The antibody Fv described here covered a patch of strands and loops on a gp53-like domain-containing protein from Bacteroides. This surface mixed aromatic and aliphatic side chains with serines, threonines, asparagines and a few charges. All structures and effects below are model-based predictions, and none was tested by experiment.

Target: SSLGTKAAQIKEQNLGQNGYRKYEDGLLIQWGYMSPNSMNSTTGEQNVFLSTSFYNDTYTVITTVISSHTLPIVKEIVKKYTSYFITKSIQYGTIAGESYGWFAIDKWKL

Starting design: VH: QVQLKESGPGLVAPSQSLSITCTVSGFSLTRYAVHWVRQPPGKGLEWLGVIDNNGDTDYNSALMSRLSINRDNSKSQVFLKLNSLQTDDTAIYYCARFTFLRHKQEHYWGQGTLVTVSA VL: DIQMTQSPASLSASVGETVTITCRASENIFNYLAWYQHKQGKSPQLLVYNAKNLAEGVPSRFSGSGSGTQFSLKINSLQPEDFGSYYCQHYYHYPLTFGGGTKLEIK

Predicted structure:
Amino acid sequence: SSLGTKAAQIKEQNLGQNGYRKYEDGLLIQWGYMSPNSMNSTTGEQNVFLSTSFYNDTYTVITTVISSHTLPIVKEIVKKYTSYFITKSIQYGTIAGESYGWFAIDKWKL
Amino acid sequence: QVQLKESGPGLVAPSQSLSITCTVSGFSLTRYAVHWVRQPPGKGLEWLGVIDNNGDTDYNSALMSRLSINRDNSKSQVFLKLNSLQTDDTAIYYCARFTFLRHKQEHYWGQGTLVTVSA
Amino acid sequence: DIQMTQSPASLSASVGETVTITCRASENIFNYLAWYQHKQGKSPQLLVYNAKNLAEGVPSRFSGSGSGTQFSLKINSLQPEDFGSYYCQHYYHYPLTFGGGTKLEIK
């Protein structure tokens, strides 16, 4: 049923541009937007701080690049922590900065 | 409720080793990093190192040859060891949990324990 | 390693005055900077994070500014409870480092 299911209860949320939704059953989804303003120009790495912590570092992150170029840019996930993750920007082996969205999903509790 | 508490030897002779235990409660060491910070008398705060949720460590570069951090997750304890003590290692030693988030910070500090290195 | 140079090392001011403490990083740390207050006999207390954001419960007379390599903490209308030491700290990457500290004495 689309109505009244117990599994759909929201514990907490912020629906802004860099937001999240926690569900009472432990599911947590988060999303955000990053510009290259804080990207390290030597390594291409950028810290992306979460709005709220996941239970551990096993969450999945997907990035989507907003590119003004004809050549693709990849945002690699270098490492994940409970409260932030690190991306690395790559375009054909070179460092390139572009804005991107990201989405992450896992649990905030067991 | 998140709490951290340091337990150390108080007085230690030079050239010996210092061991301090941080006992934590209210959270699991497998989920949060624990940091060590000290403050020598009359001086500022000095970051010593960290053990992260995966057990990986990073250390103050000036001290890394003498310093190690270990943990026992089942006992909720983090251990600081500093070898080859000198009198300028006298300080209040703190353990702390620093959580850096986009729009808030969750920092918890122990009360600190004084260690005096004296002949 | 990133070195944090904090000034002044000590500062005396009267209740009601406005003071500014500065901190310079040896390399770009973007906005990954925190300010702490440390009173004798107590654990350090977070005042500001991300260079400009007040921590929960911190009075609005405190404000942080700056980015990159230059940062400031401003305390408007000093109160008697504001005496103590203040430290900047970066958290851009390990190792973390603190500034040398500023001892604020109120007269």

Numbering is sequential along each chain and follows no antibody scheme. Binder residues are marked VH or VL, and unmarked residues belong to the target. Initially, CDR-H3 lay against Phe49, Leu50, Thr52 and Ser83, CDR-H1 met Tyr55, and CDR-H2 reached Asp57 and Lys79. VL aromatics touched Phe49 and the loop from Asn37 to Asn40.

## Variant 1: VH F100P

VH Phe100 in CDR-H3 rested on Phe49 and hydrogen-bonded through its backbone to Ser83. The swap to proline was predicted to be harmless but no better, so the starting design remained the running best. Proline kept both contacts and added Tyr84, suggesting that a compact nonpolar ring could stand in for an aromatic one.

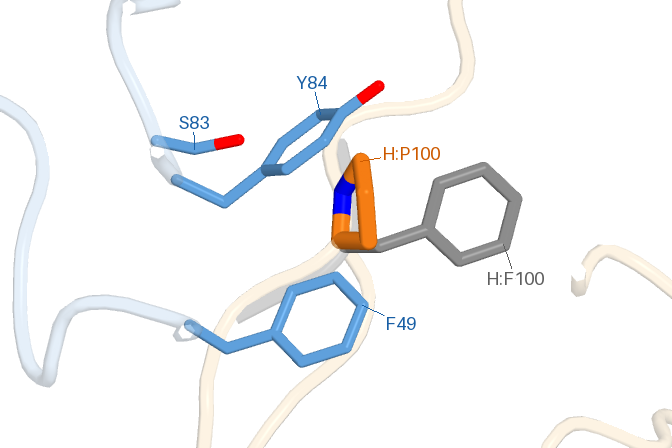
VH F100P, with the old side chain in gray, the new one in orange and target Phe49, Ser83 and Tyr84 in blue. These views use one predicted model apiece and draw its polar contacts as dashes; the text goes by what most predictions agree on, which may be fewer bonds.

## Variant 2: VH L101G

The neighbouring VH Leu101 nestled among Leu50, Thr52 and Ser83. Glycine here was predicted to be very harmful, and the binder could no longer be placed reliably. Losing the side chain probably removed important packing and loosened the loop.

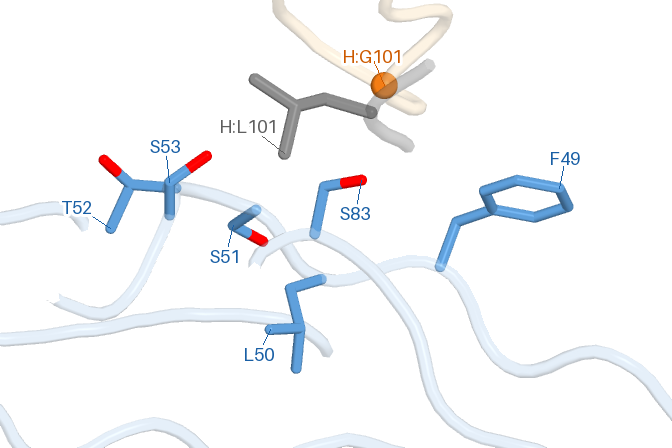
VH L101G, overlaid on the earlier pose, beside target Leu50, Thr52 and Ser83.

## Variant 3: VL Y94D

VL Tyr94 in CDR-L3 made no consistent contact with the target. Its replacement by aspartate was predicted to be helpful and was carried forward. The aspartate found no steady partner either, so the contacts did not explain the gain.

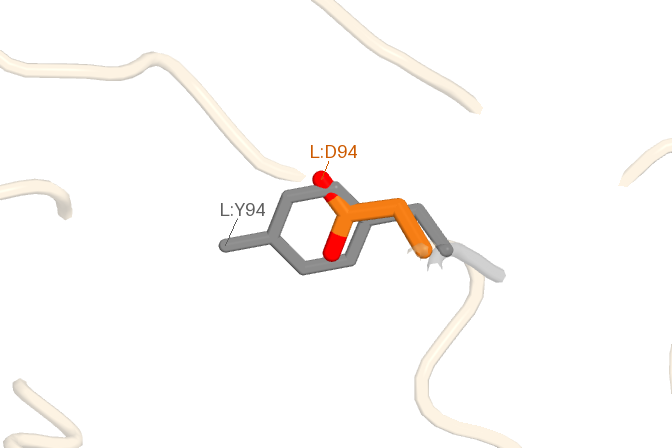
VL Y94D, with no target residue near enough to be drawn.

## Variant 4: VL Y92R

VL Tyr92, also in CDR-L3, hydrogen-bonded to Asn40 and, through its backbone, to Asn47. Arginine was predicted to be harmful and was dropped. Only the backbone bond survived, perhaps because the flexible, charged side chain could not present a polar group to Asn40 as the rigid ring had.

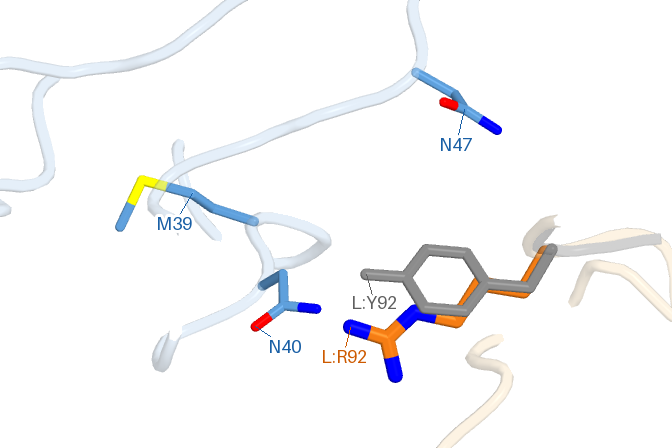
VL Y92R near target Met39, Asn40 and Asn47.

## Variant 5: VH L101G

Glycine again replaced the leucine that touched Leu50, Thr52 and Ser83, now in the design carrying VL Asp94. Once more the swap was predicted to be very harmful. No dependable pose emerged, consistent with a need for that packing in either background.

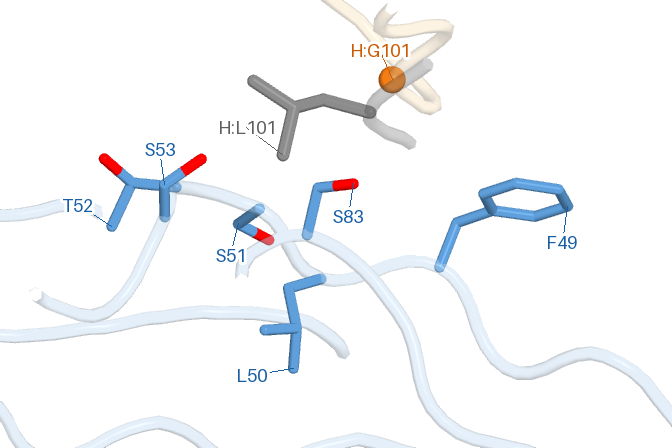
VH L101G, superimposed on the earlier pose, with target Phe49 through Ser53 and Ser83.

## Variant 6: VH R31Q

VH Arg31 in CDR-H1 lay against Tyr55 and hydrogen-bonded to its backbone. Glutamine, predicted to be helpful, entered the running best. It preserved both interactions and recovered a backbone bond to Thr82 seen in the starting design, while VH Tyr32 settled against Thr82. The shorter, neutral side chain may have let the loop sit more snugly.

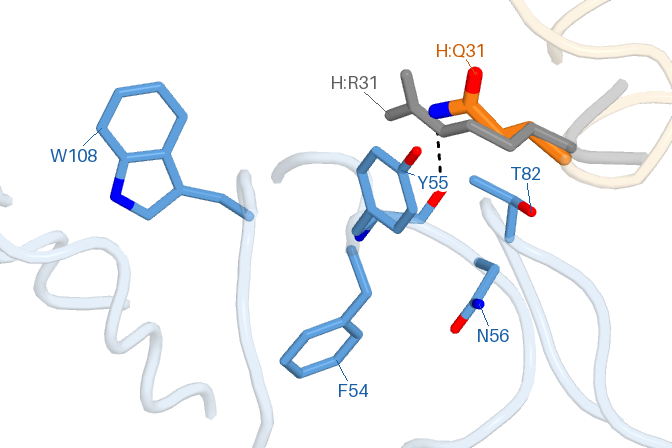
VH R31Q beside target Tyr55, Asn56 and Thr82.

## Variant 7: VH L101Y

This swap put a large aromatic where leucine had met Leu50, Thr52 and Ser83. It was predicted to be harmful, and leucine stayed. Tyrosine touched Ser51, Thr52, Ser53 and Ser83 and hydrogen-bonded to Ser53, but left Leu50. Among other shifts, VH Tyr32 moved from Thr82 to Ser53, and VH Asn53 lost a bond to Asp57. The ring seemed too bulky to fit without disturbing its neighbours.

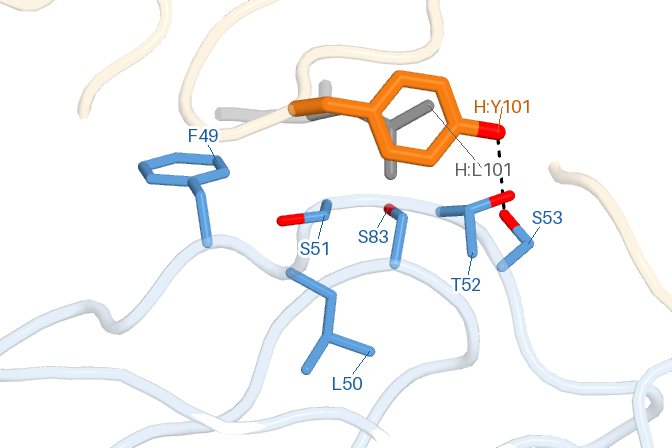
VH L101Y among target Leu50, Ser51, Thr52, Ser53 and Ser83.

## Variant 8: VH S28F + D52N + H103N

VH Ser28 in CDR-H1 and VH His103 in CDR-H3 had no stable target partners, while VH Asp52 in CDR-H2 grazed Lys79 and Tyr81. Together the swaps were predicted to be helpful, and all three were kept. VH Asn52 now leaned on Tyr81, VH Phe28 brushed Tyr55 and VH Asn103 stayed out of contact, although VH Asn54 lost its bond to Asp57. Added packing may have helped, but no single swap could be credited.

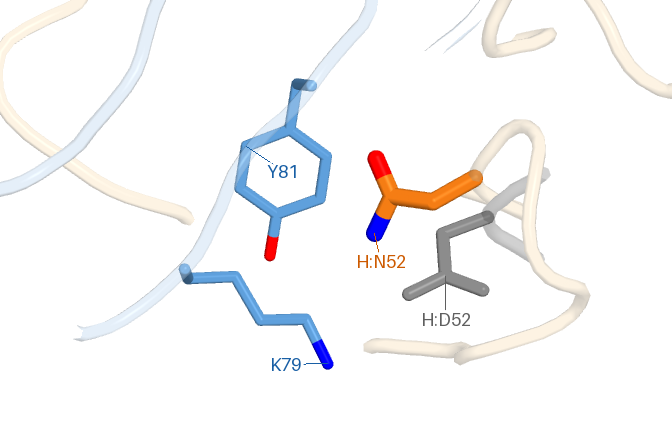
VH D52N with target Lys79 and Tyr81.

## Variant 9: VH F100L + VL F30L + VL Y92E

In the running best, VH Phe100 engaged Phe49 and Ser83, VL Phe30 in CDR-L1 covered Asn37 and Ser38, and VL Tyr92 made only its backbone bond to Asn47. Replacing all three aromatics was predicted to be very harmful. Both leucines retained the old packing partners and the glutamate added Ser38, but the bond to Ser83 disappeared. CDR-H2 gained contacts with Tyr81 and Thr82, while VH Gln31 lost its bond to Tyr55, VH Asn53 its bond to Asp57 and VH Tyr32 its contact with Thr82. Such distant changes suggested that the whole binder had shifted.

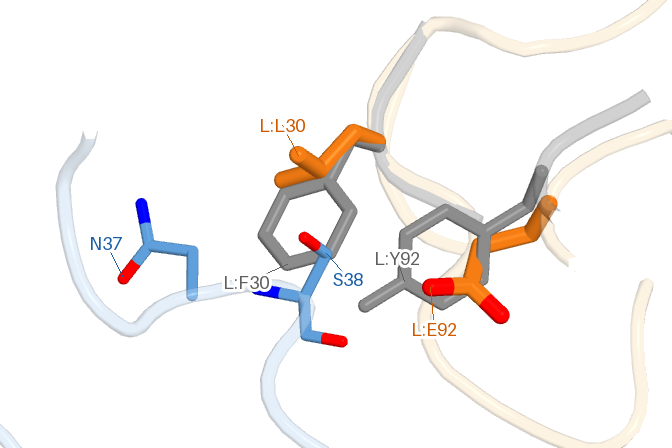
VL F30L + Y92E near target Asn37 and Ser38, with the old binder overlaid on the new pose.

## Variant 10: VH Q31R + N53S + D56E

VH Gln31 held Tyr55 and Thr82, while in CDR-H2 VH Asn53 hydrogen-bonded to Asp57 and VH Asp56 formed a salt bridge with Lys79. The combination was predicted to be strongly harmful. Arginine only skimmed Asn56 and Thr82, and neither serine nor glutamate kept a steady contact. Polar interactions depend on reach and angle, which may be why conserving the negative charge did not conserve the salt bridge.

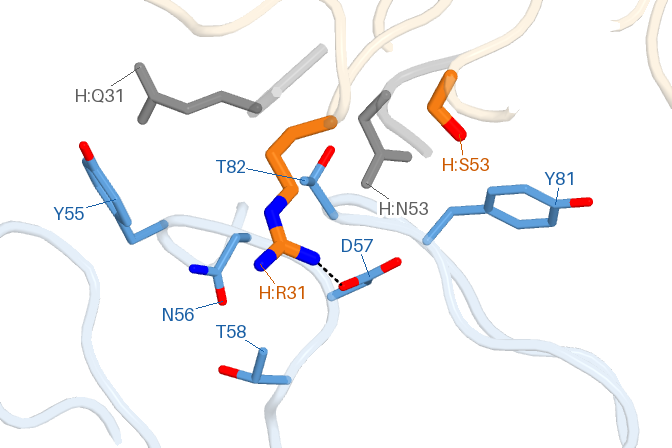
VH Q31R + N53S facing target Tyr55, Asn56, Asp57 and Thr82.

## Variant 11: VH N52D + VH F100P + VL Y32I

VH Asn52 rested on Tyr81, VH Phe100 contacted Phe49 and Ser83, and VL Tyr32 in CDR-L1 also touched Phe49. These swaps were predicted to be helpful and gave a new running best. Proline again added Tyr84 to the existing contacts, isoleucine met both Phe49 and Asn47, and VL Tyr92 gained packing against Asn47. The restored aspartate only grazed Lys79, and VH Asp56 lost its salt bridge. A closer fit around Phe49 plausibly outweighed these losses, though the contributions could not be separated.

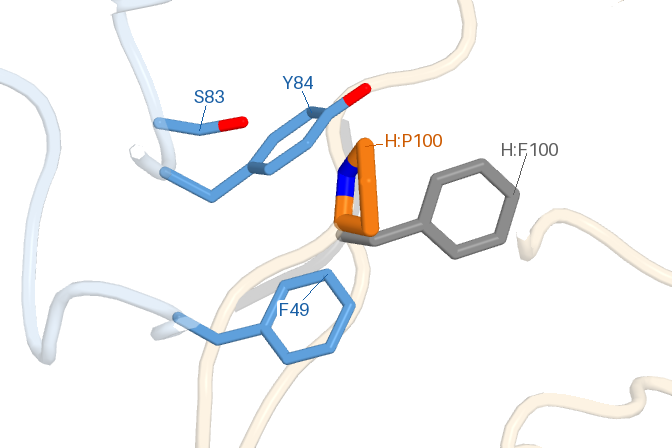
VH F100P against target Phe49, Ser83 and Tyr84.

## Variant 12: VH Y32L + VH N53R + VL Y92T

VH Tyr32 lay on Thr82, VH Asn53 bonded to Asp57, and VL Tyr92 engaged Asn40 and Asn47. Changing them together was predicted to be very harmful. With no reliable pose the cause remained uncertain, although disturbing three separate contact points at once was a likely factor.

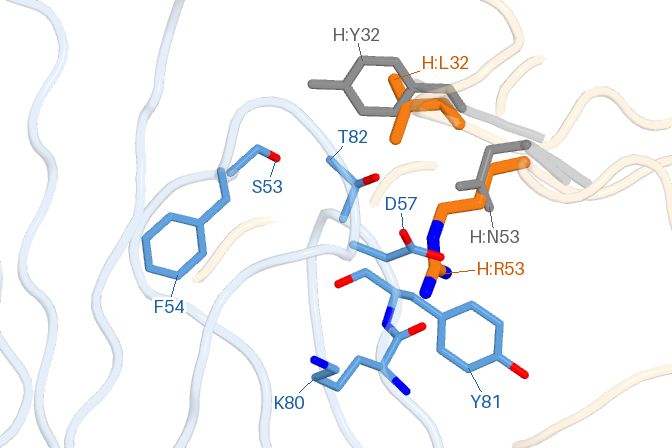
VH Y32L + N53R, overlaid on the earlier pose, near target Ser53, Asp57 and Thr82.

## Variant 13: VH Q31R

VH Gln31 lay against Tyr55 and hydrogen-bonded to both Tyr55 and Thr82. Reverting it alone was predicted to be harmful, so glutamine stayed. Arginine retained the Tyr55 interactions but lost the backbone bond to Thr82, mirroring variant 6 and supporting the idea that glutamine seated CDR-H1 better.

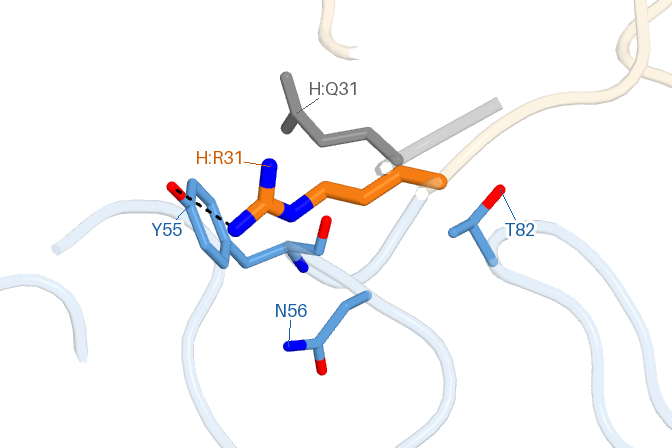
VH Q31R beside target Tyr55, Asn56 and Thr82.

## Variant 14: VH L101I + VL F30L + VL Y91S

VH Leu101 sat among Leu50, Thr52 and Ser83, VL Phe30 now covered Ser38 and Met39, and VL Tyr91 in CDR-L3 flanked Phe49. The variant was predicted to be very harmful and could not be positioned with confidence. Isoleucine branches closer to the backbone than leucine, and serine offers little packing surface, so either might have contributed, as might the loss of VL Phe30.

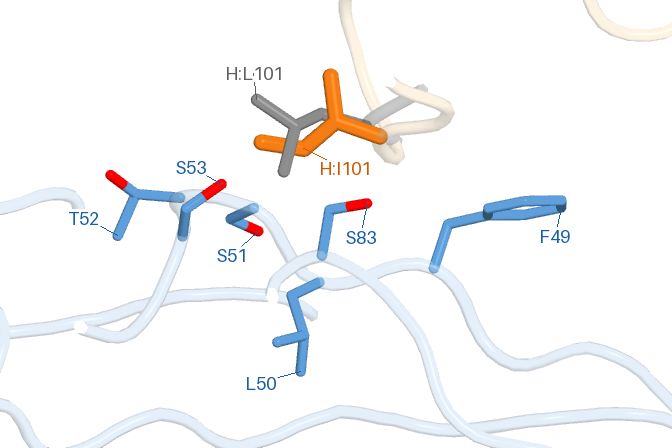
VH L101I with target Leu50, Thr52 and Ser83.

## Variant 15: VH Y32W + VH L101V + VL I32N

VH Tyr32 touched Thr82, VH Leu101 held its usual three partners, and VL Ile32 met Asn47 and Phe49. This set was predicted to be severely harmful and gave no trustworthy pose. A bulkier ring at Thr82, a shorter side chain at Leu50 and a polar amide at Phe49 were all possible causes.

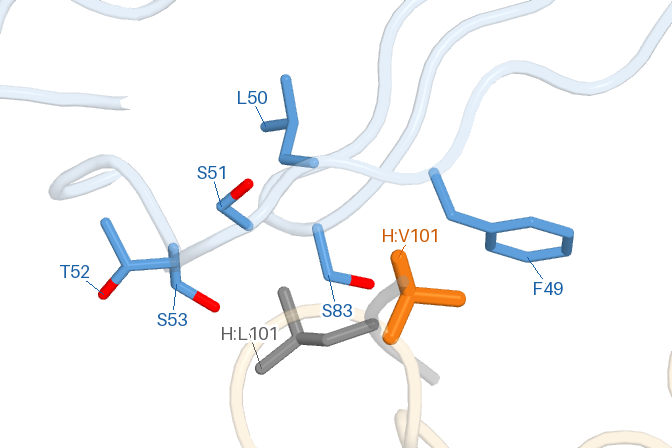
VH L101V, overlaid on the earlier pose, beside target Leu50, Thr52 and Ser83.

## The final design

Variant 11 was the best overall and was predicted to be far better than the start. It carried VH S28F + R31Q + F100P + H103N and VL Y32I + Y94D.

Final design: VH: QVQLKESGPGLVAPSQSLSITCTVSGFFLTQYAVHWVRQPPGKGLEWLGVIDNNGDTDYNSALMSRLSINRDNSKSQVFLKLNSLQTDDTAIYYCARFTPLRNKQEHYWGQGTLVTVSA VL: DIQMTQSPASLSASVGETVTITCRASENIFNILAWYQHKQGKSPQLLVYNAKNLAEGVPSRFSGSGSGTQFSLKINSLQPEDFGSYYCQHYYHDPLTFGGGTKLEIK

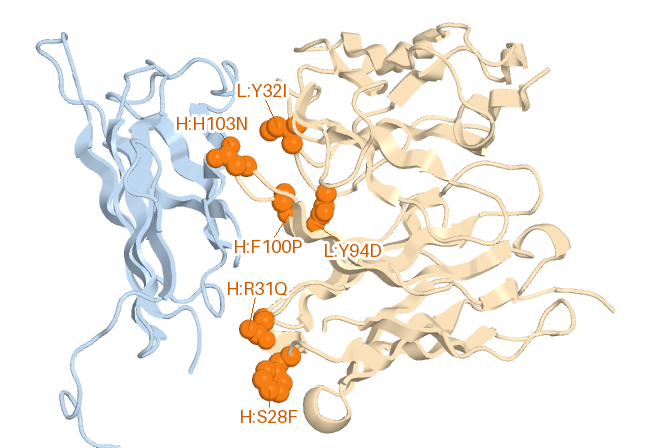
The final complex, with the target in pale blue, the binder in pale orange and side chains that differ from the start as orange spheres.

The predictions favored a binder that surrounded Phe49 with VH Pro100, VH Arg102, VL Ile32 and VL Tyr91, secured by backbone bonds from CDR-H3 to Leu50 and Ser83. Compact nonpolar side chains sufficed at VH 100 and VL 32. The clearest preference was for leucine at VH 101, where glycine and tyrosine were each harmful alone. Isoleucine and valine appeared there only in harmful combinations.

Around this core, the predictions favored glutamine over arginine at VH 31, facing Tyr55 and Thr82, and tyrosine over arginine at VL 92, facing Asn40 and Asn47. Aspartate was preferred to tyrosine at VL 94 despite making no steady contact. Aromatics at VH 32 and VL 30, and asparagines at VH 53 and VH 54 bonding to Asp57, completed the interface, though none was tested alone. The Lys79 salt bridge appeared dispensable. The changes to avoid, on these predictions, were resizing VH Leu101 and stripping several of the surrounding aromatic or polar contacts at once.